How does a binder grip a surface where acidic side chains sit among histidines and greasy residues? Covering the greasy parts is favorable, but it also strips water from their polar neighbors, which then need new hydrogen-bond partners. That is the problem a nanobody faces at this patch of helices, strands and loops on the protein with UniProt accession Q75QN6. All structures and binding effects described here are computed, and none has been tested by experiment.

The target sequence: KPSMIQENLFIGGGLAARSIYTLQHLGITHVLCLCANEIGQSDTQYPDLFEYQNFSITDDEDSNIESIFQEALDFIKHGEETGGKILVHCFEGRSRSATVVLAYLMLQKKLTLLEAWSKLRKVHRRAQPNDGFARILINLDKKCHG

The starting nanobody: EVQLLESGGGLVQPGGSLRLSCAASGFTFSSYWMYWVRQAPGKGPEWVSTISSGIESTFYADSVKGRFTISRDNSKNTLYLQMNSLRAEDTAVYYCAKWGSSKRTFGFDYRGQGTLVTVSS

Residues are numbered sequentially along each chain, with no antibody numbering scheme. At the start, the binder's CDR1 loop lays Trp33 against target Leu49, Phe50 and Glu51, and uses Tyr35 to hydrogen-bond to target Glu51 and His78. CDR2 meets target Thr29 and Asp48, while Trp99 and Phe108 of CDR3 rest on the target helix around His78. Each design is made from, and compared with, the best so far: the incumbent.

## Design 1: position 55

The edit is isoleucine 55 to glycine, in CDR2, and the design ranks higher. The isoleucine has no lasting contact with the target, and the glycine only grazes target Asp48. Other contacts shift: binder Ser52 now packs against Asp48, binder Glu56 brings its own negative charge near that acid, and binder Arg104 forms a salt bridge with target Asp74.

Glycine allows backbone angles that a branched residue resists, so it may let the loop settle more comfortably. Gly55 is carried forward.

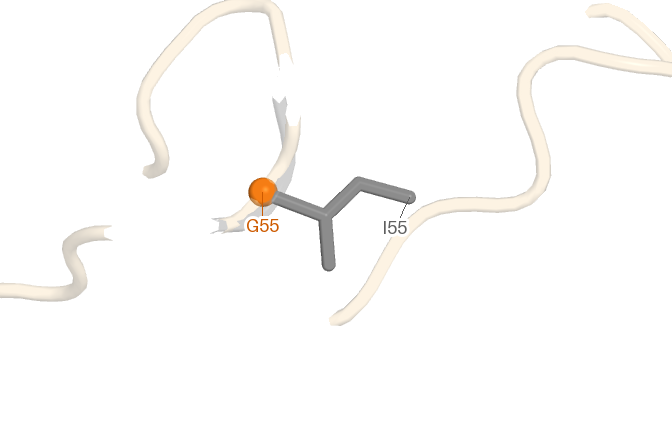
Isoleucine 55 to glycine, with the old side chain in gray and the new residue in orange; target residues, blue in these close-ups, are too distant to appear here. In every panel, a dashed line is a polar contact in that particular model; some don't hold up in repeat predictions, and the text doesn't count them.

## Design 2: positions 33 and 108

Tryptophan 33 to isoleucine in CDR1 comes with phenylalanine 108 to leucine in CDR3, and computed binding goes down sharply. In the incumbent, Trp33 spans target Thr29, Leu49, Phe50 and Glu51 and hydrogen-bonds to the backbone of Pro47. Binder Phe108 leans on target His78 and Thr82.

The edited nanobody cannot be placed reliably on the target. Both replacements remain hydrophobic but give up a flat ring, and isoleucine also lacks the indole's hydrogen-bond donor. Either loss could be responsible, and neither edit is kept.

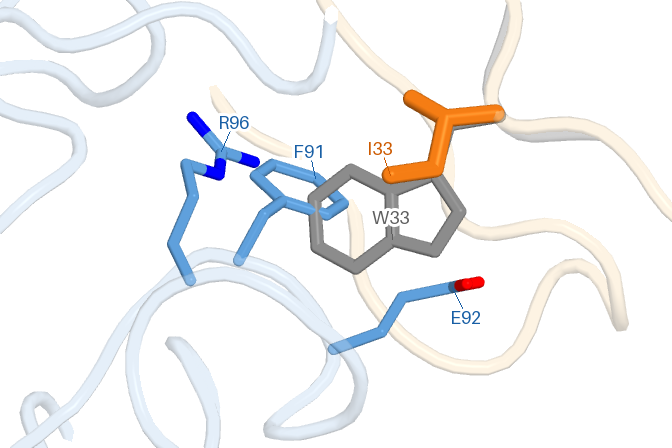
Tryptophan 33 to isoleucine, with the old binder overlaid on the new pose near target Phe91, Glu92 and Arg96.

## Design 3: positions 52 and 108

With serine 52 to lysine in CDR2 and phenylalanine 108 to isoleucine, the design ranks far lower. The binder's small Ser52 fits against target Asp48 and hydrogen-bonds to both its backbone and its side chain. After the edits, no convincing arrangement of the complex emerges.

Lysine would complement the aspartate's charge, but may be too long for such close quarters. The ring at binder position 108 disappears at the same time, so the cause stays open. The incumbent stands.

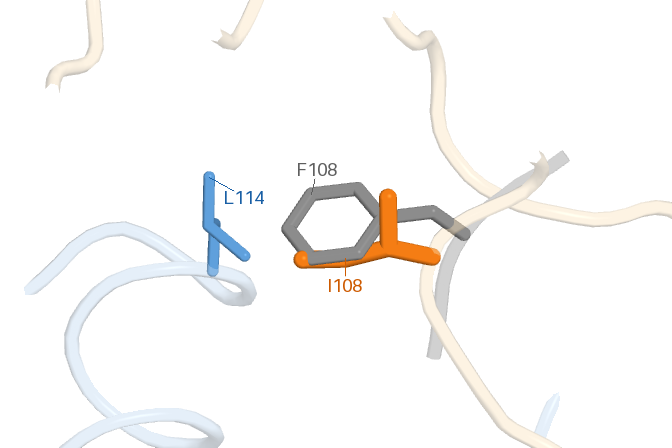
Phenylalanine 108 to isoleucine, with the old binder superimposed on the new pose and target Leu114 drawn.

## Design 4: position 35

Tyrosine 35 to phenylalanine, in CDR1, is predicted to be very harmful. The tyrosine packs against target Glu51, His78 and Thr82, and its hydroxyl hydrogen-bonds to His30, Glu51 and His78. Phenylalanine removes only that hydroxyl, yet the nanobody's whole placement becomes uncertain.

A likely reason is that the bare ring would cover these polar groups without replacing the hydrogen bonds they make with water. Tyr35 stays.

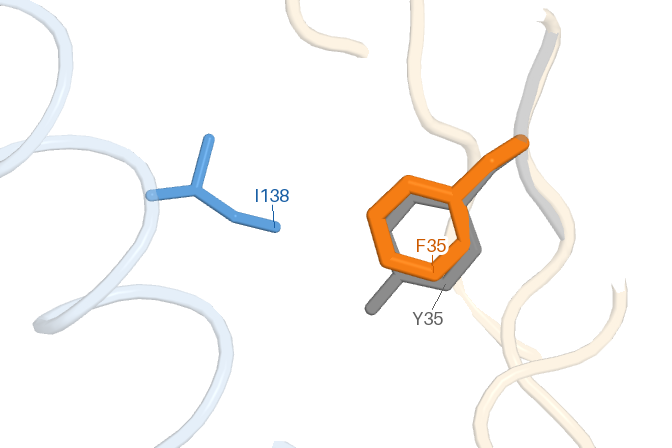
Tyrosine 35 to phenylalanine beside target Ile138, with the old binder laid over the new pose.

## Design 5: positions 53 and 108

This design pairs serine 53 to threonine in CDR2 with phenylalanine 108 to methionine, and computed binding goes up. Binder Ser53 hydrogen-bonds to the backbone of target Pro47. Threonine instead packs against that proline and adds a hydrogen bond to target Asp48, while keeping the one its backbone already makes there.

Binder Met108 still touches target His78 but no longer Thr82, and the salt bridge from binder Arg104 to target Asp74 is lost. Threonine's extra methyl group is a plausible source of the gain, though the two edits are not separated. Both enter the incumbent.

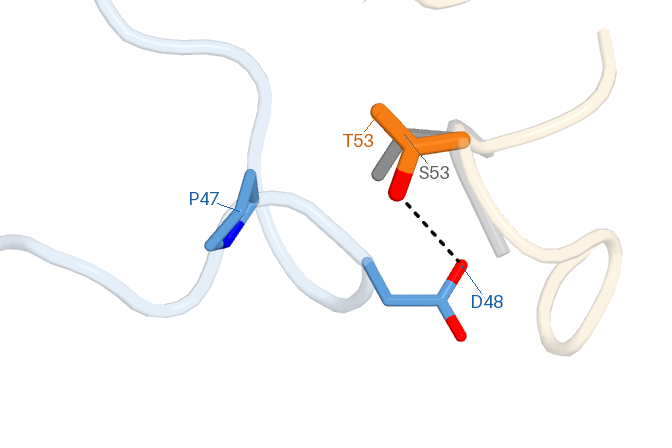
Serine 53 to threonine, next to target Pro47 and Asp48.

## Design 6: positions 33 and 108

Together, tryptophan 33 to tyrosine and methionine 108 to phenylalanine are expected to hurt badly. The model no longer gives a trustworthy complex. Since earlier incumbents accommodate Phe108, suspicion falls on binder position 33. Tyrosine is aromatic and can donate a hydrogen bond, but its shape may not let it reach the backbone of target Pro47 while covering Leu49 and Phe50. Both edits are dropped.

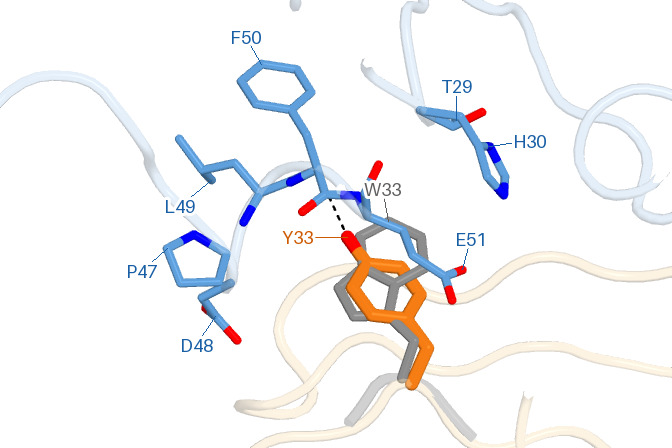
Tryptophan 33 to tyrosine, among target Thr29, His30 and the stretch from Pro47 to Glu51.

## Design 7: positions 99 and 108

Tryptophan 99 to tyrosine and methionine 108 to phenylalanine, both in CDR3, give a design that ranks much lower. The incumbent's Trp99 lies against target Asp74, Phe75 and His78 and hydrogen-bonds to target Gln53, linking a helix to a strand.

The new binder has no dependable position from which to read contacts. A single ring may bridge those target elements poorly, although a contribution from Phe108 cannot be excluded. The incumbent is unchanged.

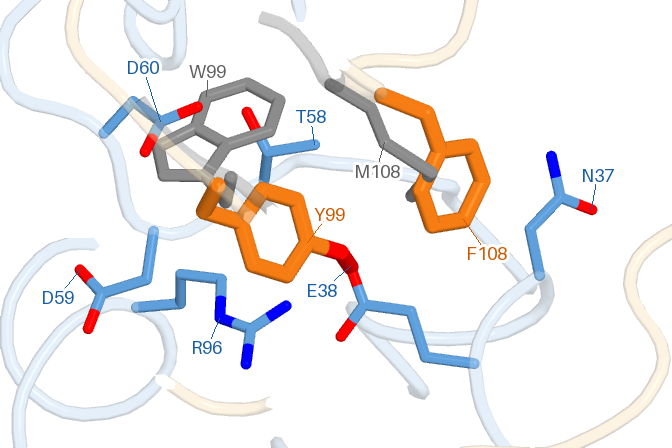
Tryptophan 99 to tyrosine and methionine 108 to phenylalanine, with the old binder overlaid on the new pose near target Asn37, Glu38, Thr58, Asp59, Asp60 and Arg96.

## Design 8: positions 100 and 108

The CDR3 edits are glycine 100 to histidine and methionine 108 to glutamate. Computed binding goes down steeply. Binder position 100 has no persistent target contact before or after, and Glu108 gives up the methionine's packing against target His78.

Binder Ser57 and Ser101 gain hydrogen bonds to target Asp48 and Glu71, respectively. Meanwhile, binder Trp33 loses touch with target Thr29, and binder Tyr35 loses its bond to His30 and its packing on Glu51. The added charge, the added bulk or both may disturb how CDR1 sits. Neither edit is retained.

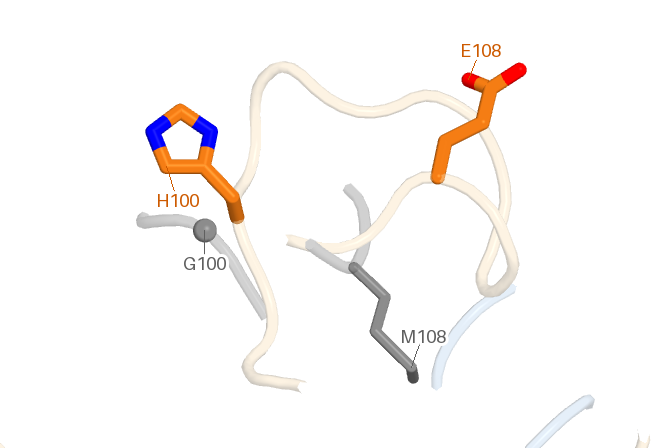
Methionine 108 to glutamate and glycine 100 to histidine, with the old binder laid over the new pose and no target residue near enough to draw.

## Design 9: positions 59 and 106

Phenylalanine 59 to tyrosine in CDR2 and phenylalanine 106 to tyrosine in CDR3 are predicted to be helpful as a pair. Binder Tyr59 rests on target Thr29 just as the phenylalanine does. Binder Phe106 packs against target Glu71, whereas Tyr106 has no consistent partner in this model.

Hydroxyls may suit partly exposed rings, but the contacts do not explain the gain. Both tyrosines are carried forward.

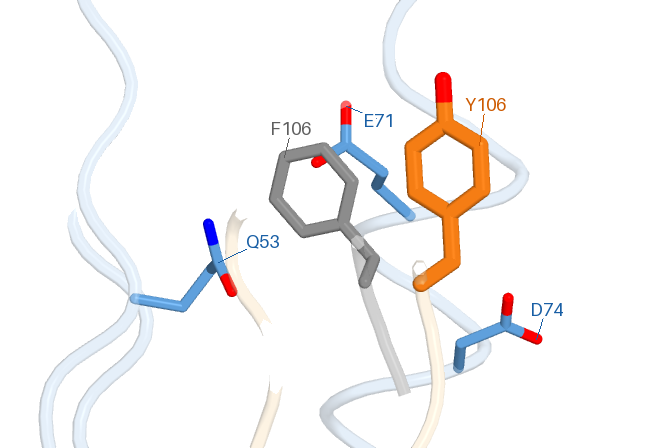
Phenylalanine 106 to tyrosine, with target Gln53, Glu71 and Asp74.

## Design 10: position 106

After tyrosine 106 to lysine, the design ranks far lower. The tyrosine has no firm target contact in the preceding model, yet with lysine the nanobody finds no well-defined seat, despite the acidic target residues nearby. The contacts offer no clear reason; perhaps the ring supports the shape of CDR3. The incumbent keeps Tyr106.

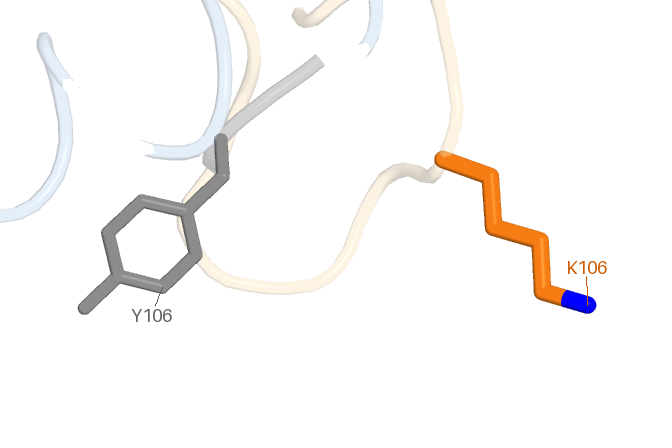
Tyrosine 106 to lysine, with the old binder superimposed on the new pose and no target residue within drawing range.

## Design 11: position 56

Glutamate 56 to serine, in CDR2, leaves computed binding about the same. The glutamate lies against target Asp48, putting like charges close together. Serine replaces this with hydrogen bonds to the aspartate's backbone and side chain, and binder Tyr106 picks up packing against target Asp74 and Lys77.

These attractive-looking changes bring no clear advantage, possibly because the shorter side chain also gives up packing on Asp48. The edit is not adopted.

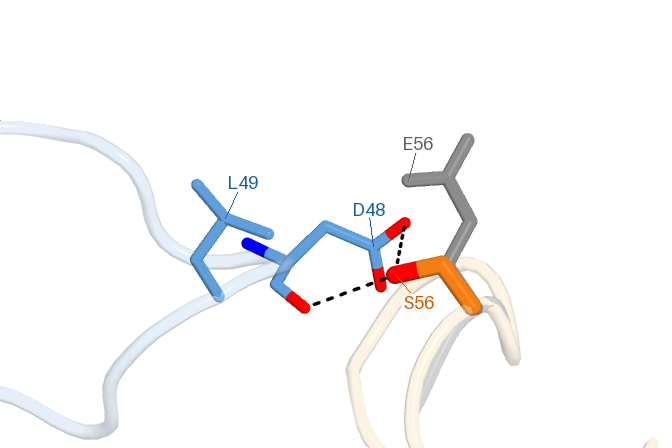
Glutamate 56 to serine, beside target Asp48 and Leu49.

## Design 12: position 56

Glutamate 56 to asparagine is expected to help slightly. The neutral amide hydrogen-bonds to target Asp48 and still packs against it. Like serine, it removes the charge repulsion, and its retained packing may account for the small edge. Asn56 joins the incumbent.

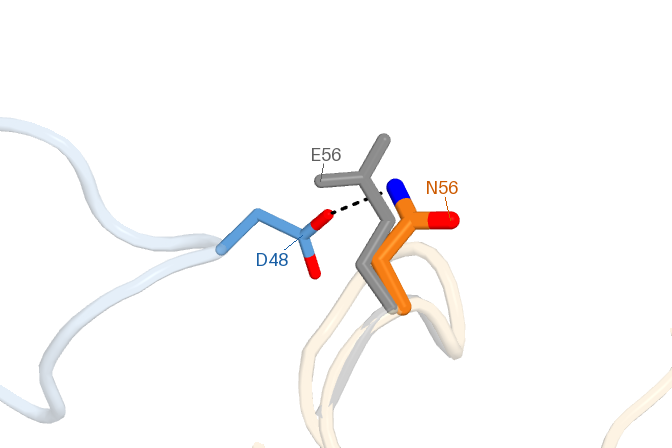
Glutamate 56 to asparagine, beside target Asp48.

## Design 13: position 53

With threonine 53 to leucine, the design ranks lower. Leucine packs against target Pro47 and Asp48 and keeps the backbone hydrogen bond, but it has no hydroxyl to offer the aspartate.

Binder Tyr106 gains a hydrogen bond to target Glu71. However, binder Ser52 loses its bond to the Asp48 backbone, and binder Trp33 and Met108 part from target Thr29 and His78, respectively. This corner seems to prefer a small polar residue to extra hydrophobic bulk, and Thr53 stays.

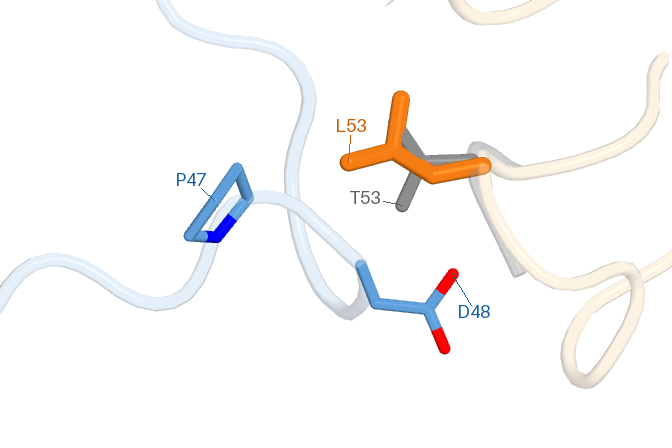
Threonine 53 to leucine, with target Pro47 and Asp48.

## Design 14: position 99

Tryptophan 99 to isoleucine is predicted to be strongly harmful. Isoleucine still meets target Phe75 and His78 and now touches Glu51, but the hydrogen bond to target Gln53 and the packing on Asp74 are gone.

Binder Lys103 makes new contacts with target Phe55 and Glu71, while binder Tyr35 and Tyr106 lose packing on target Glu51 and Glu71, respectively. Binder Ser52 also loses its bond to the backbone of target Asp48. Hydrophobicity alone apparently cannot replace the indole's reach and donor group, so the edit is discarded.

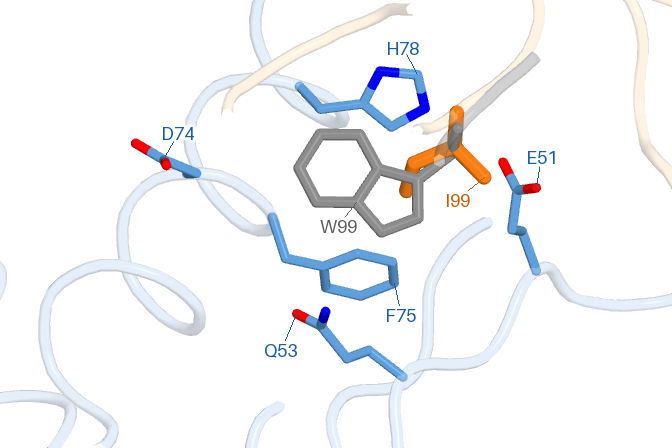
Tryptophan 99 to isoleucine, with target Glu51, Gln53, Asp74, Phe75 and His78.

## What this target wants

Design 12 is the best overall and ranks far higher than the start, with a confidently modeled interface. It carries Thr53, Gly55, Asn56, Tyr59, Tyr106 and Met108.

Its sequence: EVQLLESGGGLVQPGGSLRLSCAASGFTFSSYWMYWVRQAPGKGPEWVSTISTGGNSTYYADSVKGRFTISRDNSKNTLYLQMNSLRAEDTAVYYCAKWGSSKRTYGMDYRGQGTLVTVSS

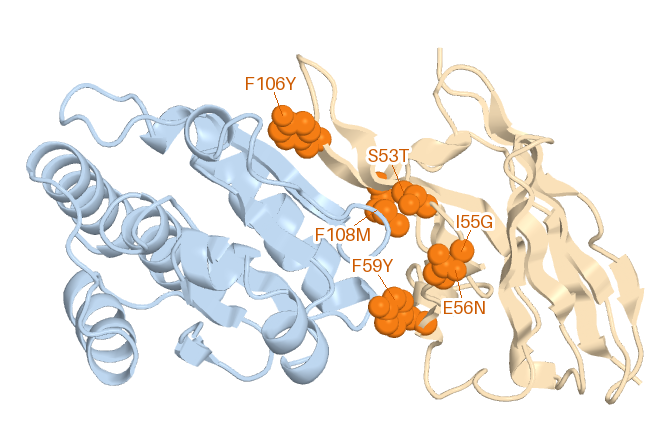
The final complex, with the target in pale blue, the binder in pale orange and the side chains that differ from the start as orange spheres.

The predictions favor a core of aromatic binder residues that pack and hydrogen-bond at once. Trp33 covers the target stretch from Pro47 to Glu51, Tyr35 partners target His30, Glu51 and His78, and Trp99 links target Gln53 to the helix. Beside them, the binder's framework Trp47 rests on target Thr82 and Gly83.

Around target Asp48, they favor a CDR2 of small, neutral residues. Binder Ser52, Thr53, Asn56 and the backbone of Gly54 supply hydrogen bonds, and glycine is preferred to isoleucine at 55. The best design also sets Tyr59 on target Thr29, Met108 on target His78 and Tyr106 on target Gln53 and Glu71, although these arrive in paired edits and the contacts of Tyr106 vary between models.

The predictions argue against removing the hydroxyl at binder position 35, putting a branched hydrocarbon side chain at 53 or 99, and placing lysine at 106. Paired edits suggest, less firmly, avoiding smaller residues at 33, lysine at 52, bulk at 100 and a negative charge at 108.